# Fitting a Minibinder to a Putative Pyridoxamine 5'-Phosphate Oxidase Domain

A surface that mixes oily and charged groups poses a double problem: a partner must cover the nonpolar patches while compensating polar groups for the water they lose. The target, a Sphaerotilaceae protein containing a putative pyridoxamine 5'-phosphate oxidase domain, offers such a site, with aromatic side chains alongside strands bearing arginine, lysine and serine.

Target sequence: MPRLPTDWTAHLESGVSHRLGGSHADGQPEICRGLAAQALPDGRVEVLLAANVADRLLDAVRENGRIAYVAAQPGSHRTLHVKGLDAEVFATTPAHGQLFERCRERFIARVEPYGFSRASIMAIWYDLDVHCLTGIRFTPCGAWDQTPGPGAGQAVELLR

Starting minibinder, 85 residues: MEDLDEDLVLISRVTYIDLEGGRLRIREIVHRERGPLVVAIIYDDGRVRVENPNPKPRLVRVRDYRIKDDVPEELVRLVRRFLGE

All structures and outcomes here are computed rather than measured, with each substitution's effect inferred from a predicted interface. Each step modifies the current lead, the best design so far. Residues belong to the binder unless assigned to the target.

## Step 1: Valine 9 to tyrosine

Changing valine 9 to tyrosine brings a loss in predicted binding relative to the starting design. Either side chain at this strand position rests against target Phe116, but Arg32 loses its hydrogen bond to the backbone of target Tyr114. The larger ring may displace neighbours without finding a new partner.

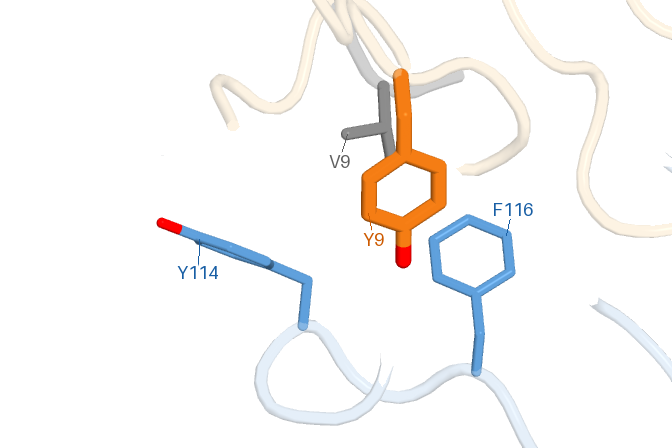
Valine 9 to tyrosine near target Tyr114 and Phe116, with the old side chain gray, the new one orange and target residues blue. Only one of the repeated predictions is pictured each time, with dashes for its possible hydrogen bonds; some don't hold up in repeat predictions, and the text doesn't count them.

## Step 2: Valine 60 to proline

Valine 60 to proline is a predicted improvement and becomes the current lead. Neither residue keeps contact with the target, so contacts do not explain the gain. Proline restricts backbone rotation and may steady this loop.

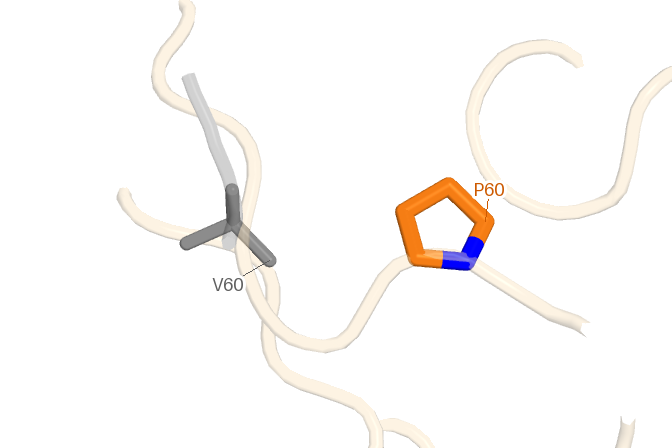
Valine 60 to proline, with the old binder overlaid on the new pose and no target residue nearby.

## Step 3: Methionine 1 to tyrosine

With methionine 1 changed to tyrosine, the binder is predicted to grip about equally well, and methionine stays. Both touch target Tyr114 and Phe116. Tyrosine also reaches target Pro74 and Val111 but gives up a backbone hydrogen bond to target His77, suggesting an even trade.

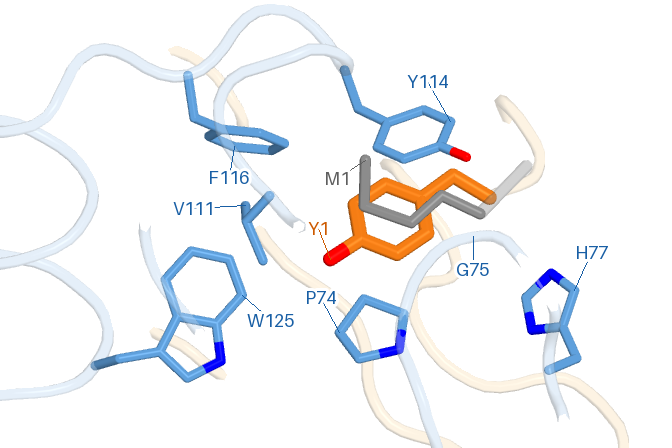
Methionine 1 to tyrosine among target Pro74, His77, Val111, Tyr114 and Phe116.

## Step 4: Aspartate 18 to tryptophan, glutamate 20 to alanine

For aspartate 18 to tryptophan with glutamate 20 to alanine, the computed verdict is strongly destabilizing for binding. In the lead, the Asp18 backbone hydrogen-bonds to target His81 and Lys83, while Glu20 forms a salt bridge with target Arg66. The variant cannot be placed reliably. Lost charge beside this basic patch or added bulk could be responsible, and neither substitution is isolated.

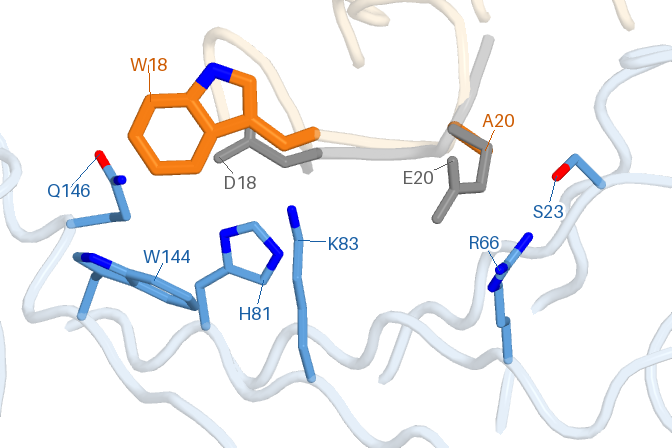
Aspartate 18 to tryptophan and glutamate 20 to alanine near target Arg66, His81 and Lys83.

## Step 5: Leucine 37 to serine

Changing leucine 37 to serine causes a large loss in predicted binding. Leucine extends from a strand onto Trp125 in a target helix, whereas the variant has no dependable pose. A small, polar serine probably cannot cover the indole ring.

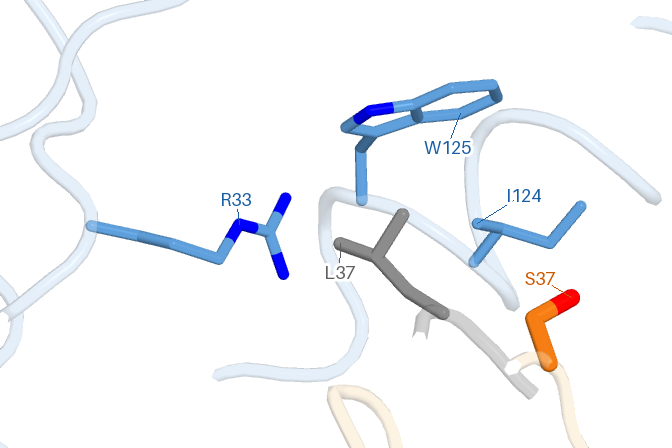
Leucine 37 to serine beside target Arg33, Ile124 and Trp125.

## Step 6: Asparagine 54 to aspartate

Asparagine 54 to aspartate leaves predicted binding essentially unchanged and is not kept. The loop asparagine only grazes target Ala123 and Ile124, and aspartate makes no lasting contact. The new charge presumably remains in water.

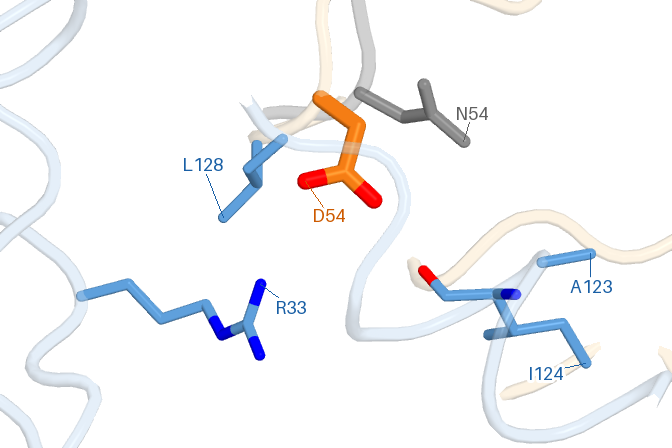
Asparagine 54 to aspartate near target Ala123, Ile124 and Leu128.

## Step 7: Glutamate 28 to arginine

With glutamate 28 changed to arginine, the modelled grip is far weaker. This strand glutamate forms a salt bridge with target Arg19 and hydrogen bonds with target Ser17 and Trp125. The variant's placement is uncertain, but reversing the charge likely turns attraction into repulsion.

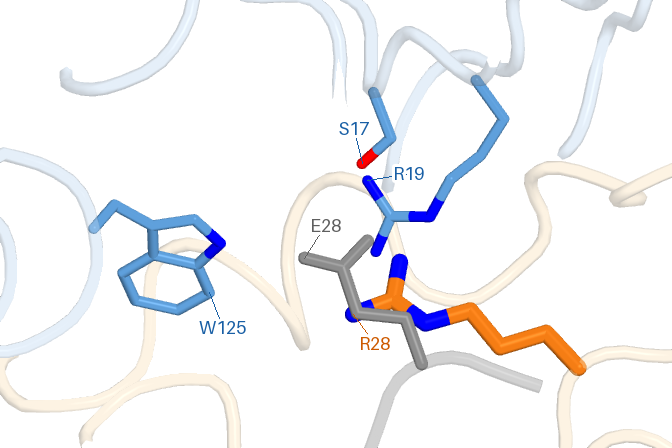
Glutamate 28 to arginine, overlaid on the earlier pose, with target Ser17, Arg19 and Trp125.

## Step 8: Isoleucine 11 to leucine

Isoleucine 11 to leucine is computed to stabilize binding and joins Pro60 in the current lead. This loop position keeps its contacts with target Pro74 and Trp125 but leaves target Phe116. Moving the side-chain branch away from the backbone may ease the fit while preserving nonpolar character.

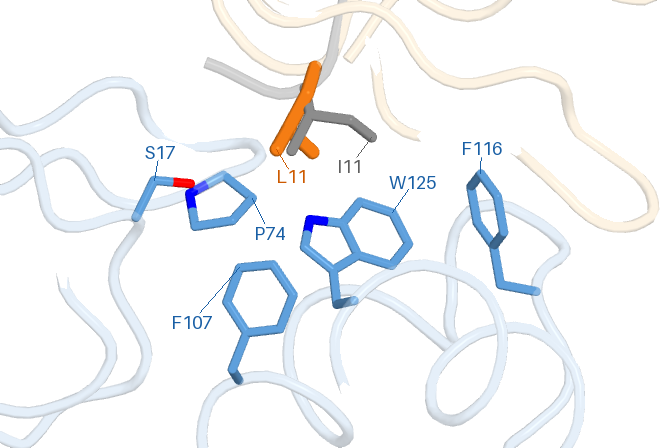
Isoleucine 11 to leucine among target Pro74, Phe116 and Trp125.

## Step 9: Tyrosine 16 to phenylalanine, proline 36 to leucine

Together, tyrosine 16 to phenylalanine and proline 36 to leucine yield a gain in predicted binding, and both are carried forward. Residue 16 still lies against target Gln146, though its backbone hydrogen bond there disappears. Residue 36 only brushes target Ile124, before and after. Leucine may suit its strand better than proline, but neither substitution can be credited alone.

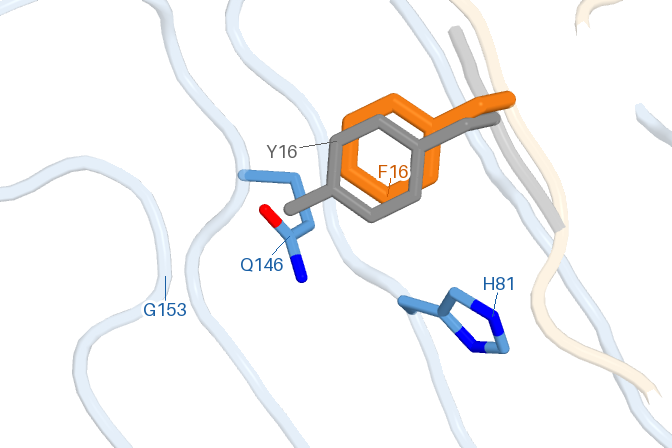
Tyrosine 16 to phenylalanine near target His81, Gln146 and Gly153.

## Step 10: Arginine 49 to glutamine

Arginine 49 to glutamine is a large predicted regression from the current lead. The strand arginine scarcely reaches target Gln28, and glutamine has no persistent partner. Elsewhere, Leu24 and Tyr43 leave target Pro29 while new hydrogen bonds form. The binder may have shifted, although the direct contacts do not explain so large a loss.

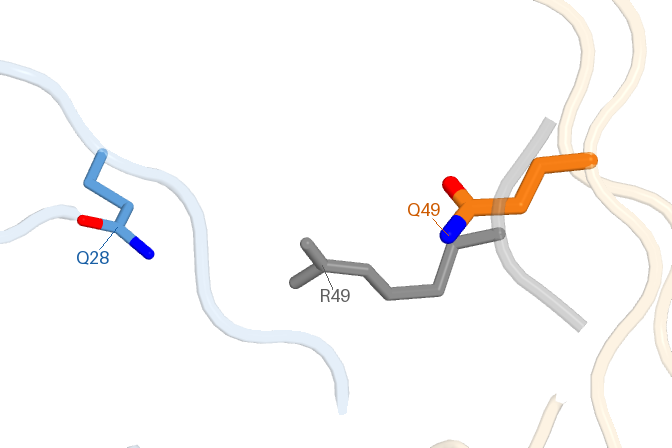
Arginine 49 to glutamine beside target Gln28.

## Step 11: Serine 12 to glutamine

With serine 12 changed to glutamine, the binder is expected to hold far less well. The loop serine skims target His77, whereas glutamine hydrogen-bonds to target Ser17. Meanwhile Ile17 loses target Leu20 and Leu24 loses target Pro29, so accommodating the longer side chain may cost nonpolar packing.

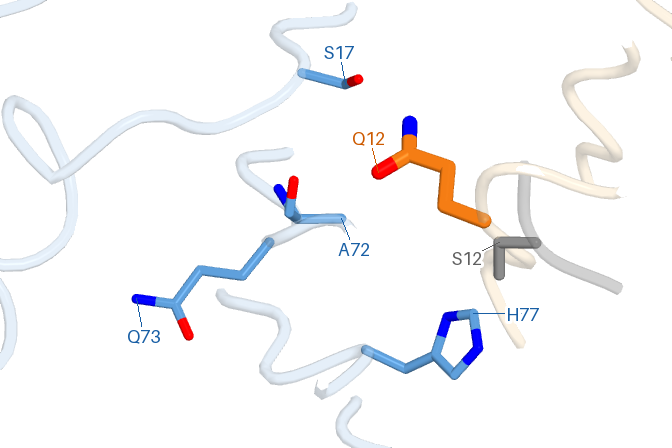
Serine 12 to glutamine near target Ser17, Ala72 and His77.

## Step 12: Arginine 13 to proline

For arginine 13 to proline, the computed verdict is neutral, and arginine stays. It has no regular target partner in the current lead, while proline meets target His77. The loop seems to tolerate the ring without profiting from it.

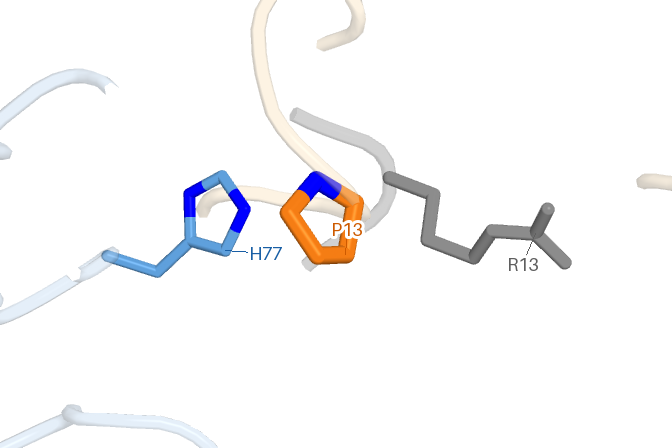
Arginine 13 to proline beside target His77.

## Step 13: Glycine 22 to leucine

Changing glycine 22 to leucine lowers predicted binding. Glycine makes no sustained contact, while leucine reaches target Pro29, but Ile17 parts from target Leu20. Glycine may permit a backbone shape in this strand that leucine adopts poorly.

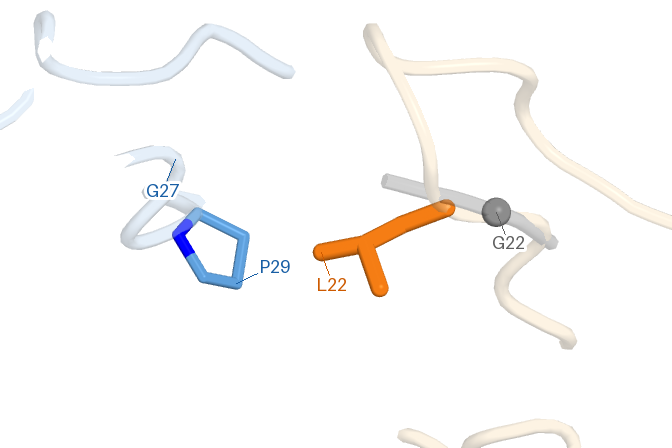
Glycine 22 to leucine near target Gly27 and Pro29.

## Step 14: Valine 38 to leucine

Valine 38 to leucine is a large predicted setback. Neither side chain steadily engages the target, yet Ile17 loses target Leu20, Leu24 loses target Pro29, and Lys56 loses its salt bridge with target Asp127. Valine favors strands and may support the sheet that positions other residues.

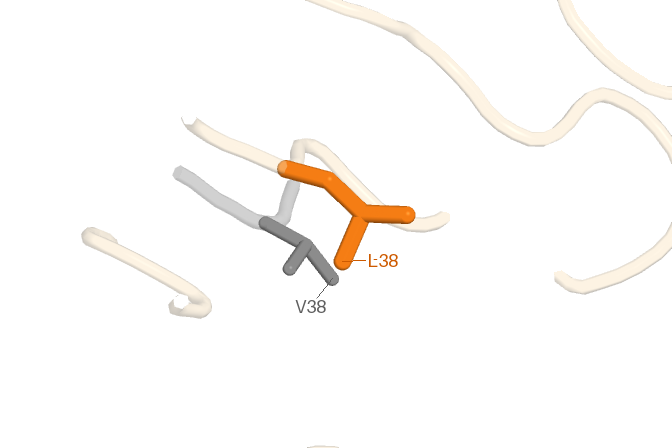
Valine 38 to leucine, with no target residue close enough to draw.

## Step 15: Serine 12 to glutamine, aspartate 44 to glutamate

With serine 12 changed to glutamine and aspartate 44 to glutamate, the predicted grip is weaker than the current lead's. Gln12 now rests on target Ala72, and loop residue 44 has no steady contact in either form. Packing against target Leu20 and Pro29 is lost as in step 11, which points toward the shared glutamine.

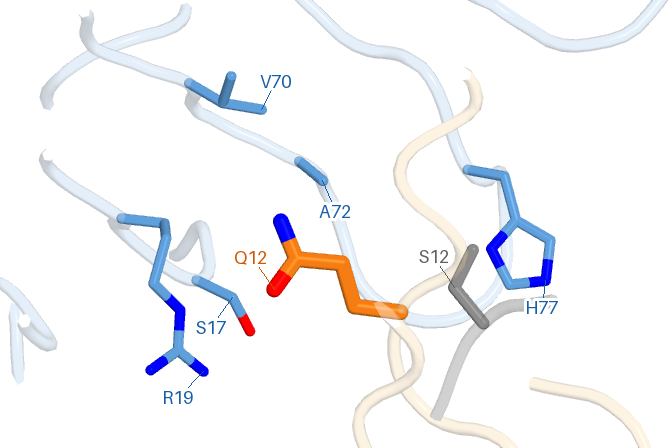
Serine 12 to glutamine among target Ser17, Val70, Ala72 and His77.

## Step 16: Valine 30 to tyrosine

Valine 30 to tyrosine is computed to destabilize binding severely. Both strand residues contact target Phe116, Ile124 and Trp125, but Pro55 separates from target Val53 and Lys56 from target Asp127. Tyrosine probably overfills this nonpolar cluster and pushes the partners apart elsewhere.

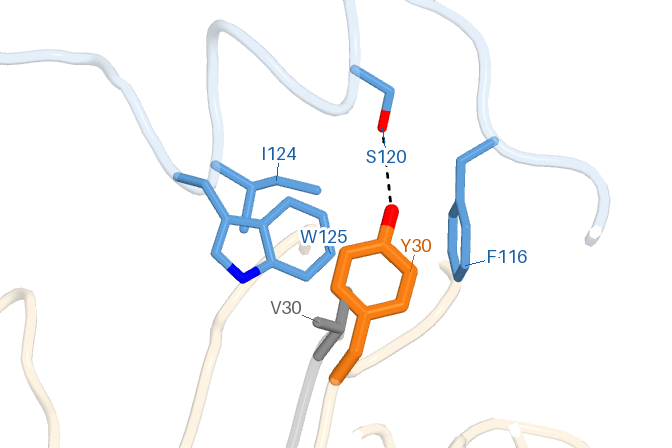
Valine 30 to tyrosine among target Phe116, Ile124 and Trp125.

## Step 17: Threonine 15 to tyrosine

Changing threonine 15 to tyrosine brings a loss in predicted binding. This loop position trades faint contact with target Val70 and Ala72 for faint contact with target Gln146, and Pro55 leaves target Val53. The ring appears to find no pocket, though the cause of the loss is unclear.

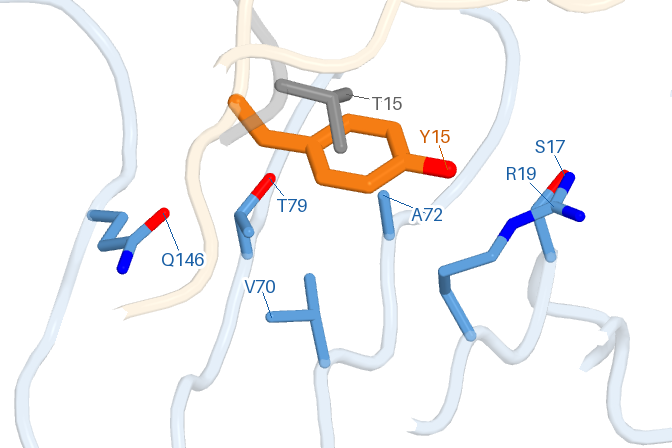
Threonine 15 to tyrosine near target Val70, Ala72 and Gln146.

## The resulting design and what the target favors

The best design is the lead from step 9, predicted to bind far better than the start. It carries isoleucine 11 to leucine, tyrosine 16 to phenylalanine, proline 36 to leucine and valine 60 to proline.

Final sequence: MEDLDEDLVLLSRVTFIDLEGGRLRIREIVHRERGLLVVAIIYDDGRVRVENPNPKPRLPRVRDYRIKDDVPEELVRLVRRFLGE

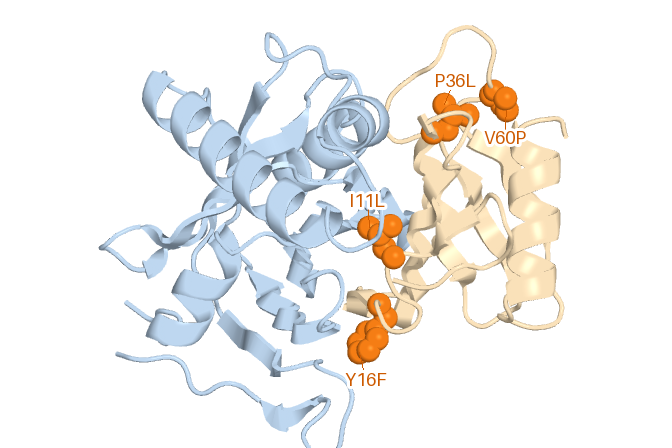
The whole complex, with the target pale blue, the binder pale orange and side chains differing from the start as orange spheres.

The predictions favor aliphatic side chains of fitting size around target Trp125: leucine at 11 and 37, and valine at 30. Nonpolar packing continues with Met1 on target Tyr114 and Phe116, Ile17 on target Leu20 and Val70, and Leu24 and Tyr43 on target Pro29.

They also favor acids facing the target's bases, most clearly Glu28 opposite target Arg19, with Asp18 and Glu20 supported as a pair near target Lys83 and Arg66. Phe16 and Leu36 are likewise favored together. Gly22, Val38, Arg49 and Pro60 are preferred to the alternatives tried despite little direct contact.

The predictions argue against reversing the charge at 28, placing a small polar group at 37, or adding bulk at 9, 12, 15 or 30. On this surface, a new contact seldom appears to repay the disturbance of existing packing.